# Reading a Helical Interface on a Hemerythrin Family Protein

The target is a hemerythrin family protein from Xanthomonadaceae, and the binder is a minibinder of 74 residues. Hemerythrin family proteins are typically bundles of helices.

Target sequence: MPPSELSAKDPLPAPAATGTPASIAALADLLARQAASGQPIPWSPALSVGIASIDAQHRVLLAYVNQLSGALARGQSAEVLGDVLHGLEAYTRLHFRHEERLFALHGWQESDDHAHGHRAFEAQLAGFGQRLAAGDATLAAEVLAFMIRWLADHILVDDIAYSGFLQERGVR

Starting binder sequence: MTREERRRALIARLTKRRNRYHEQMLARFEAAFPDDDDLVDPGALDRFYAEPENARIIGNQERASEQIEELQRQ

The two are predicted to dock like this:
Amino acid sequence: MPPSELSAKDPLPAPAATGTPASIAALADLLARQAASGQPIPWSPALSVGIASIDAQHRVLLAYVNQLSGALARGQSAEVLGDVLHGLEAYTRLHFRHEERLFALHGWQESDDHAHGHRAFEAQLAGFGQRLAAGDATLAAEVLAFMIRWLADHILVDDIAYSGFLQERGVR
Amino acid sequence: MTREERRRALIARLTKRRNRYHEQMLARFEAAFPDDDDLVDPGALDRFYAEPENARIIGNQERASEQIEELQRQ
């Protein structure tokens, strides 16, 4: 599939448009181009899901994406890339368990579908770790592209889906 | 060792340190919540993160992340 028609020089969509399919795709494509150039992706209000604890965890995930992008741009060793990926794997698991526990505590009915997405992501990330350990030198760019697309979808589609439900129950 | 090489080495060291904190937090979380379908009261997550040792580990991982980000800007 060809990349989005949104070019790297286009401004990011306005924060108030967060959550629309067009703005999500445009943001993901812009972030992918920035990461391919080695540019860090700044946190922006457009990435907020309205729950401070979840936003804080998403900021950490974004920091991992930026670290991976920088390590690639600097030609860091496979060991360094593996350390970054390992930390990302561990943190993502904690983040997913935190979300899933919130769902269980508050009885969110879509929790099984959301958790299915979590398991699929974990499996993909573990697969990347195995390929990197096996010496696939081209893998890091593939992982970065995967992470950017996934992070945009996870934050702006999947996690928005529970945001109103949890906020009504006092989750902050 | 060049300035850039020292910066890279420090980022790598901080990355390994942050990984240890994340592994610690995951292990402690799984020990505190071993069953996904258990009947845990609504305050259980807040109390878990408020425990002094857990708060300390989270603070340490946050500091490591801030240091990495600062070094990356240089």

Every structure and every outcome described here was computed by a model; none was measured in a laboratory.

## The site and the starting interface

The site lies almost wholly on target helices, with Q76 in a loop. It is a mixed surface. Target residues E79 and D83 are acidic, R74, R93, R97 and R101 are basic, and L94, L102 and L105 offer nonpolar contact. Y64, H86, Y91 and H98 add polar and aromatic character.

Helix 1 of the binder supplied most of the starting contacts. K16 formed salt bridges with the target's E79 and D83, R18 hydrogen-bonded to Y64 and Q67, and L26 and F29 lay against the stretch from R93 to R101. The following loop placed acidic residues near the target's arginines, L45 and Y49 on helix 2 met the region from H98 to L105, and I68 and Q72 on helix 3 touched Q67. Each variant below was built on the working design, meaning the best design so far.

## The middle of helix 1

The first variant was H22F, a swap in the middle of helix 1. It was predicted to be strongly damaging, and the working design kept H22. That histidine had hydrogen-bonded to the target's Y64 and rested against Y64 and Y91. Phenylalanine cannot form such a side-chain hydrogen bond, which may have contributed, but the model found no trustworthy placement for this variant, so there were no new contacts to compare.

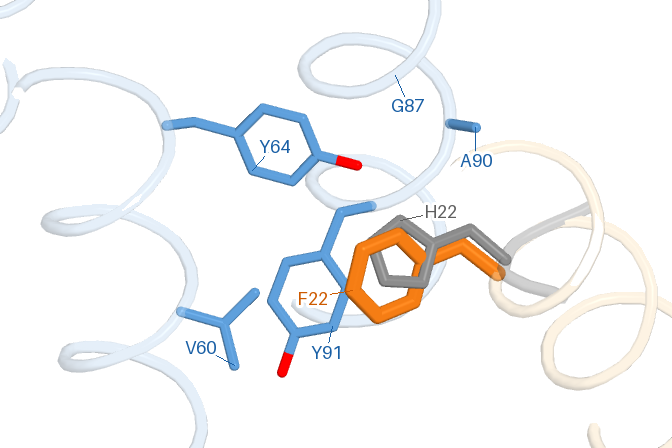
Close-up of H22F, with the old side chain in gray, the new one in orange and the target's V60, Y64, G87, A90 and Y91 in blue. Dashes in these pictures mark polar contacts in a single prediction; a bond that most other predictions lack is treated as absent in the text.

L26I changed a residue one helical turn further on. By the score it was far inferior to the working design, which kept L26. Leucine had sat against the target's R93 and L94. Isoleucine is equally nonpolar but branches closer to the backbone, so side-chain shape may matter here. Again the model gave no dependable arrangement, and the inference stays tentative.

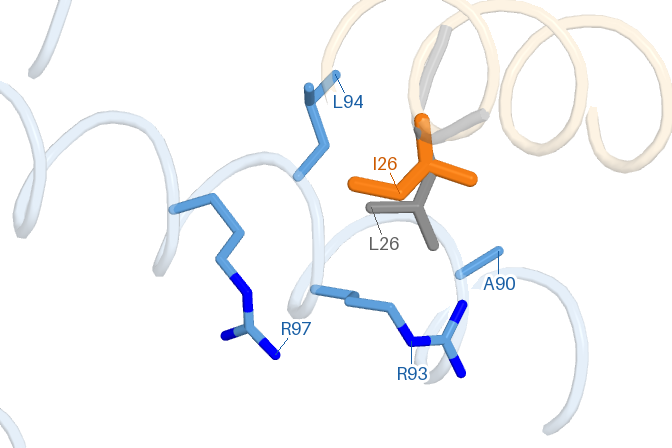
Close-up of L26I beside the target's A90, R93, L94 and R97.

## The start of helix 1 and the acidic patch

R8N replaced a long, positively charged side chain near the start of helix 1 with a short, neutral one. It came out far ahead in the prediction, and N8 entered the working design. R8 had rested on the target's Q76, whereas N8 made only glancing contact there. Elsewhere, the binder's E30 gained a salt bridge with R93, while D35 lost a backbone hydrogen bond to R101 and D36 lost its salt bridge with the same residue. One possible reason for the gain is the removal of positive charge from the neighborhood of the target's R74, though the contacts alone do not account for its size.

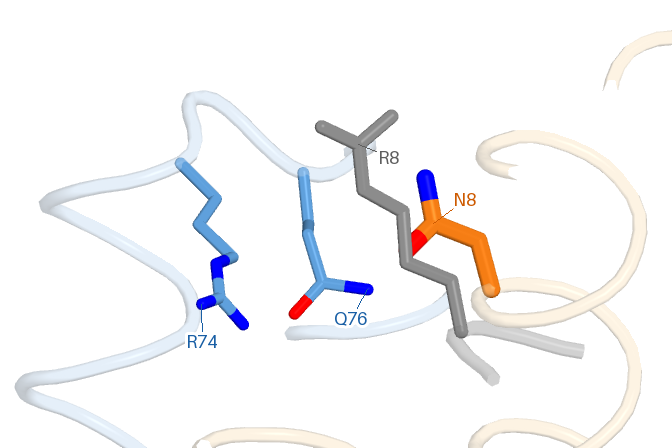
Close-up of R8N beside the target's R74 and Q76.

K16R/R18D altered two residues further along the helix. The pair was predicted to destabilize the complex severely, so K16 and R18 both stayed. K16 had bridged the target's E79 and D83, and R18 had hydrogen-bonded to Y64 and Q67 while lying against Y64. K16R preserved positive charge, whereas R18D reversed it and shortened the side chain. That makes R18D the more drastic swap on paper, but the two were tested together and no reliable pose emerged, so the blame cannot be divided.

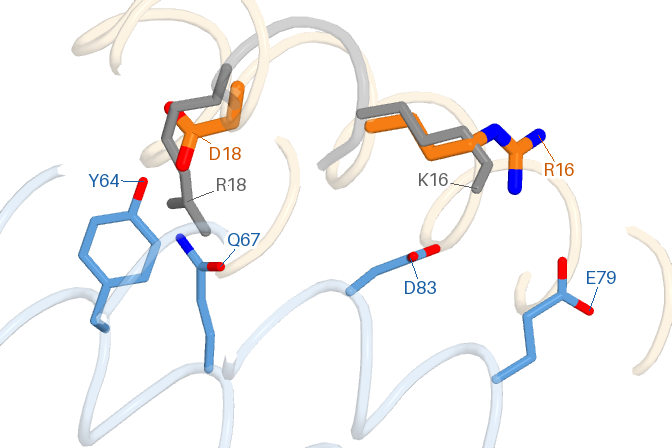
Close-up of K16R/R18D beside the target's Y64, Q67, E79 and D83.

## Helix 2 and the loop before it

L45A/Q61D combined a swap on helix 2 with one on helix 3. The variant fell far behind in the prediction and was set aside. L45 had covered parts of the target's R101, L102 and L105, while Q61 had only grazed Y91. Alanine offers much less nonpolar surface than leucine, a plausible source of trouble beside two target leucines. Even so, Q61D was not tested alone, and the model gave no firm placement for either new side chain.

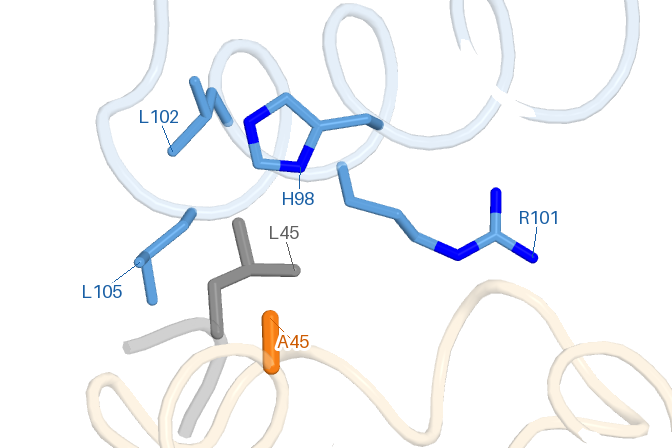
Close-up of L45A beside the target's H98, R101, L102 and L105.

P42E put a charged residue in the loop before helix 2. It was predicted to be tolerated, with no meaningful difference in score, and the working design retained P42. The proline had made no lasting contact with the target. E42 settled against L105, and the binder's L39 now touched R101. A glutamate gains little from a leucine's nonpolar surface, which may be why the extra contact brought no visible benefit.

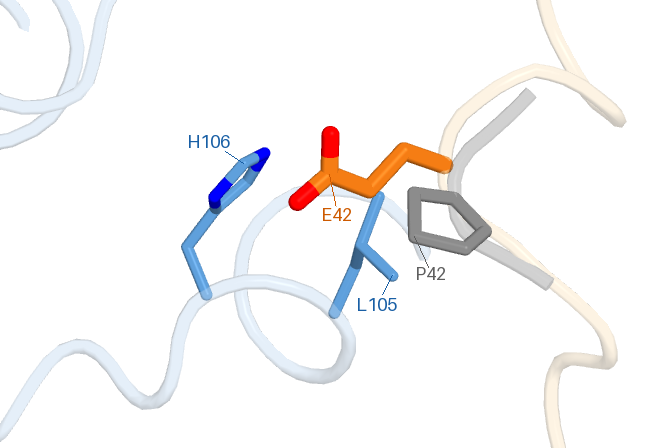
Close-up of P42E beside the target's L105 and H106.

## The acidic patch and the F29 contact

K16Y returned to the lysine facing the target's acidic pair. The swap was predicted to be highly damaging, and K16 stayed. Its salt bridges with E79 and D83 disappeared, and Y16 made no steady contact of its own. E30 also lost its salt bridge with the target's R93, although the backbone of D35 regained a hydrogen bond to R101. Tyrosine is neutral at ordinary pH, so it could not replace the lysine's charge pairing, a likely part of the loss.

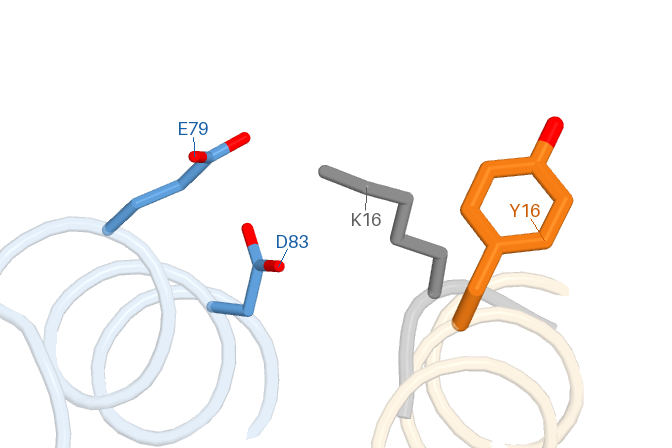
Close-up of K16Y beside the target's E79 and D83.

K16H/F29L changed the same lysine together with a phenylalanine on helix 1. The pair was far inferior by the score, and neither swap was adopted. H16 still touched D83 and hydrogen-bonded to it, but the salt bridges with E79 and D83 were gone. F29 had spanned the target's L94, R97, H98 and R101, while L29 met only R97. E30 again lost its bridge to R93, and N19 exchanged a hydrogen bond to the backbone of G87 for one to Y64. New contacts from H22 to A90 and from M25 to L94 did not rescue the prediction. Leucine is smaller than phenylalanine and lacks its aromatic ring, which fits the reduced contact, but the share owed to each swap remains unknown.

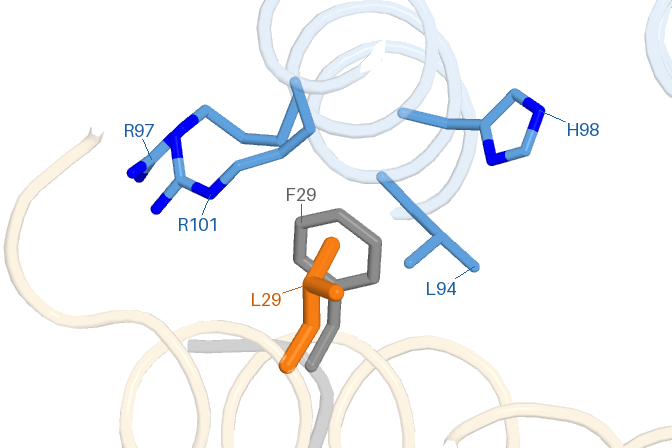
Close-up of F29L beside the target's L94, R97, H98 and R101.

## The loop and the end of helix 3

L39A/R63A trimmed one loop residue and one residue of helix 3. Together the swaps were predicted to be advantageous, by a plain margin, and both entered the working design. L39 had rested on the target's A104. With A39 in its place, the backbone there hydrogen-bonded to R101, and neighboring V40 reached L105. R63 had no steady target contact before the swap, and A63 had none after it. The loop changes are suggestive, but the benefit cannot be assigned to either swap.

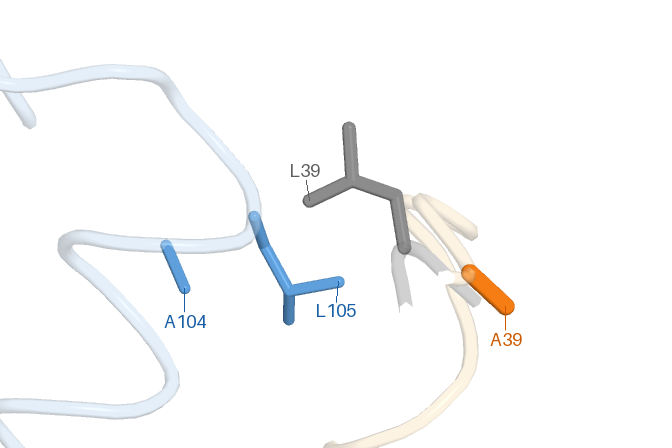
Close-up of L39A beside the target's A104 and L105.

Q72E added a negative charge near the end of helix 3. The prediction showed essentially no change, so Q72 stayed. E72 kept its contact with the target's Q67, but the backbone hydrogen bond from this position to R74 vanished. R7 no longer touched R74, and L45 no longer touched R101. Glutamate could in principle attract the basic R74, yet no salt bridge appeared, which may help explain the flat result.

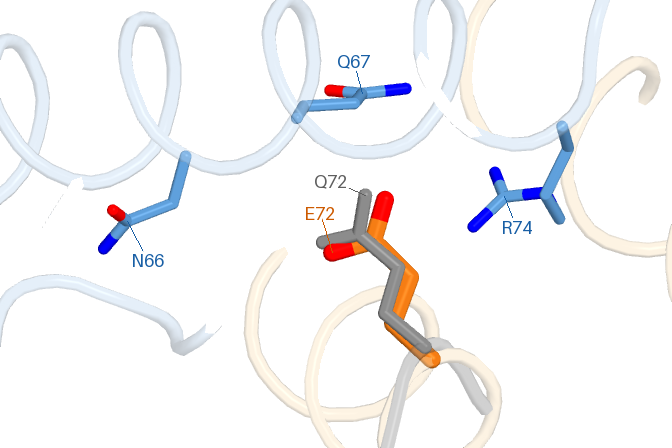
Close-up of Q72E beside the target's N66, Q67 and R74.

## Around the target's R74

E4A removed an acidic side chain near the start of helix 1. It scored level with the working design, which kept E4. In the starting design E4 had bridged R74, but by this stage it made no steady target contact, and neither did A4. That idle role probably explains why the swap was tolerated, even though R7 lost its contact with R74 and N19 lost its contact with G87.

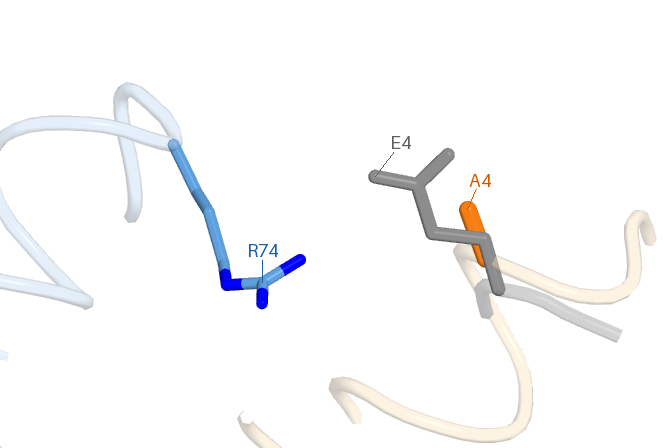
Close-up of E4A beside the target's R74.

D35E/Q72D paired a loop swap with another acidic swap on helix 3. The variant was predicted to be neutral overall, and neither change was carried forward. D35 had only brushed R97, whereas E35 formed salt bridges with R93 and R97. D72 bridged R74, replacing Q72's contact with Q67 and its backbone hydrogen bond to R74. A39 gained contact with A104 as V40 lost L105. Opposite charges explain the new bridges, but these may have been offset by the cost of stripping water from charged groups.

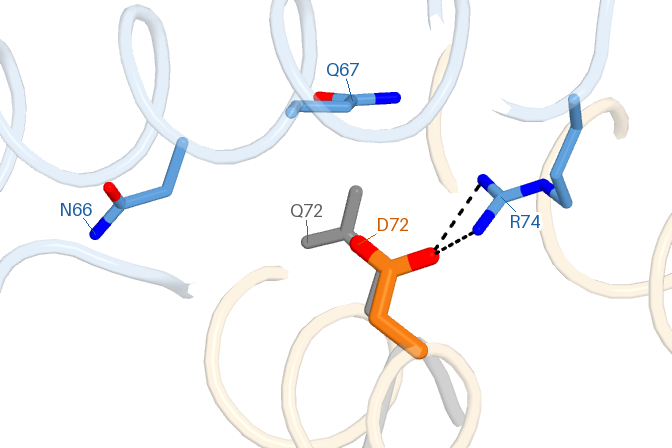
Close-up of Q72D beside the target's N66, Q67 and R74.

N8D revisited the start of helix 1, exchanging a neutral side chain for a negative one. It neither gained nor lost ground by the score, and N8 remained. Both residues made only slight contact with the target's R74 and Q76. With so little contact on either side of the swap, the added charge probably had little to act on.

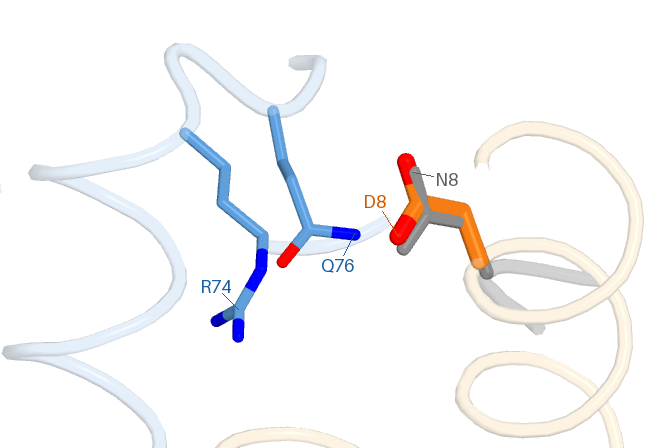
Close-up of N8D beside the target's R74 and Q76.

## Along helix 1 and into the loop

T15E placed a larger, acidic side chain next to K16. The variant was predicted to destabilize the complex badly, and T15 was kept. Threonine had hydrogen-bonded to the target's Q67 and rested on D83 and V84; E15 retained only contact with Q67. K16 lost its bridge to E79, and R7 moved away from R74. N19 gained a hydrogen bond and contact with Y64, and H22 touched V60, without compensating in the score. Negative charge near the acidic D83 is a likely source of repulsion.

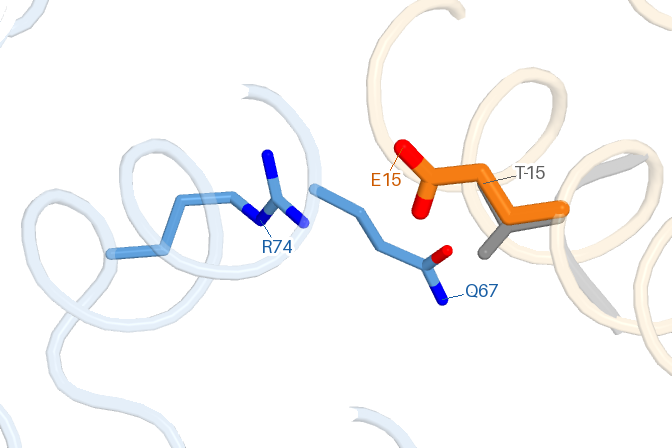
Close-up of T15E, the old binder laid onto the new pose, beside the target's Q67 and R74.

A39I/V40S exchanged two adjacent loop residues. The double swap made no clear difference in the prediction, so A39 and V40 stayed. I39 rested on the target's A104 and L105, but the backbone hydrogen bond from position 39 to R101 was lost. S40 gave up V40's contact with L105, while the backbone of D38 gained a hydrogen bond to R101. Nonpolar contact seems to have shifted from one position to its neighbor, consistent with an even result.

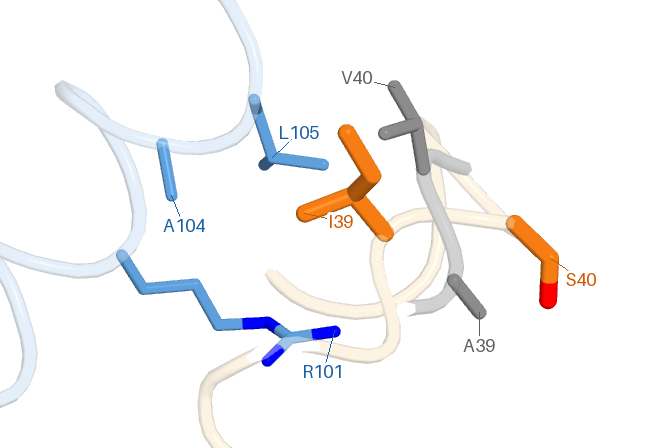
Close-up of A39I/V40S beside the target's R101, A104 and L105.

L26K put a positive charge where helix 1 met the target's R93 and L94. It came out far behind in the prediction, and L26 was retained. K26 kept contact with R93 but lost L94. Y49 gained a hydrogen bond to Q57, while N19 lost contact with G87. Lysine beside an arginine invites repulsion, though the earlier failure of uncharged L26I suggests that charge is not the only constraint here.

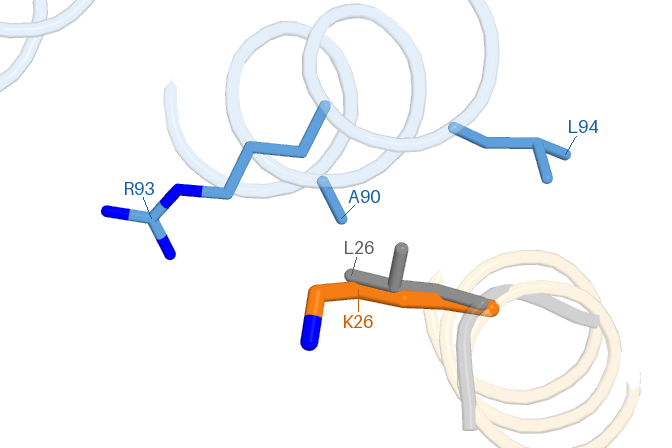
Close-up of L26K beside the target's A90, R93 and L94.

H22V returned to the middle of helix 1 with a small nonpolar side chain. It was predicted to stabilize the complex, a plain improvement, and V22 joined the working design. The swap gave up the histidine's hydrogen bond and contact with Y64, yet V22 still touched Y91 and now met A90. N19 lost its contact and hydrogen bond with G87. A compact nonpolar residue suits A90, and its small size may separate it from the bulkier phenylalanine that failed at this position.

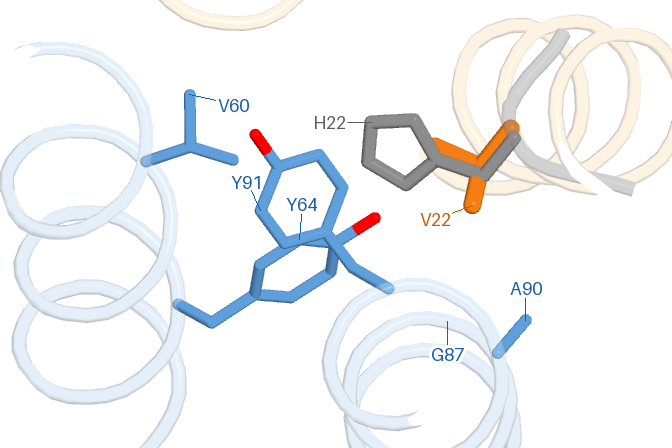
Close-up of H22V beside the target's V60, Y64, G87, A90 and Y91.

## The best design

The best design was the one carrying R8N, L39A/R63A and H22V. It was predicted to be far superior to the starting design, with a confidently modelled interface.

Final binder sequence: MTREERRNALIARLTKRRNRYVEQMLARFEAAFPDDDDAVDPGALDRFYAEPENARIIGNQEAASEQIEELQRQ

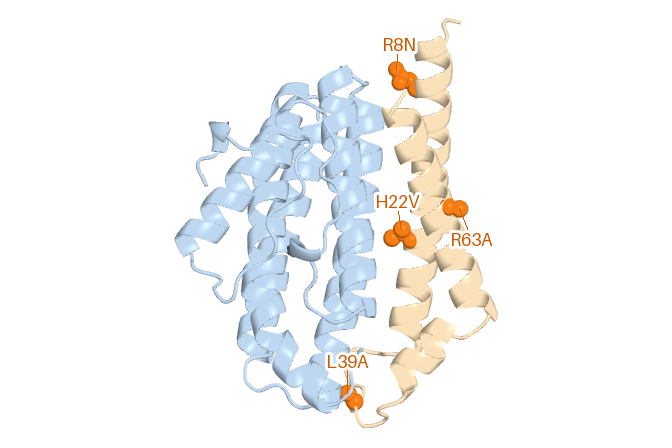
The whole final complex, with the target in pale blue, the binder in pale orange and the side chains that differ from the start as orange spheres.

## What this target wants from a binder

The predictions favor a helix 1 that matches the target's surface closely. Position 16 should keep its lysine, opposite E79 and D83: tyrosine failed there alone, while arginine and histidine failed only in combinations. Position 15 favors a small polar residue such as threonine over an acid near D83. Position 22 favors compact, nonpolar valine over histidine, and phenylalanine did poorly. Position 26 favors leucine specifically, since both isoleucine and lysine were costly.

F29 and L45 supply broad contact near L94 and from H98 to L105, so large nonpolar side chains look sensible there. R18 likewise appears useful for its polar contacts with Y64 and Q67. The evidence for all three comes from paired swaps and remains provisional. E30, with its modelled salt bridges to R93 and R97, was never tested directly.

The edges were more forgiving. Position 8 favored losing its arginine, with asparagine and aspartate about equal. Positions 4, 42 and 72 tolerated the changes tried, though one swap at 72 was tested only in a pair. In the loop, alanine at 39 arrived together with R63A, so its own value is unproven. What to avoid, on these predictions, is acid facing the acidic patch, positive charge beside the arginines, and the assumption that a new contact must bring a better score.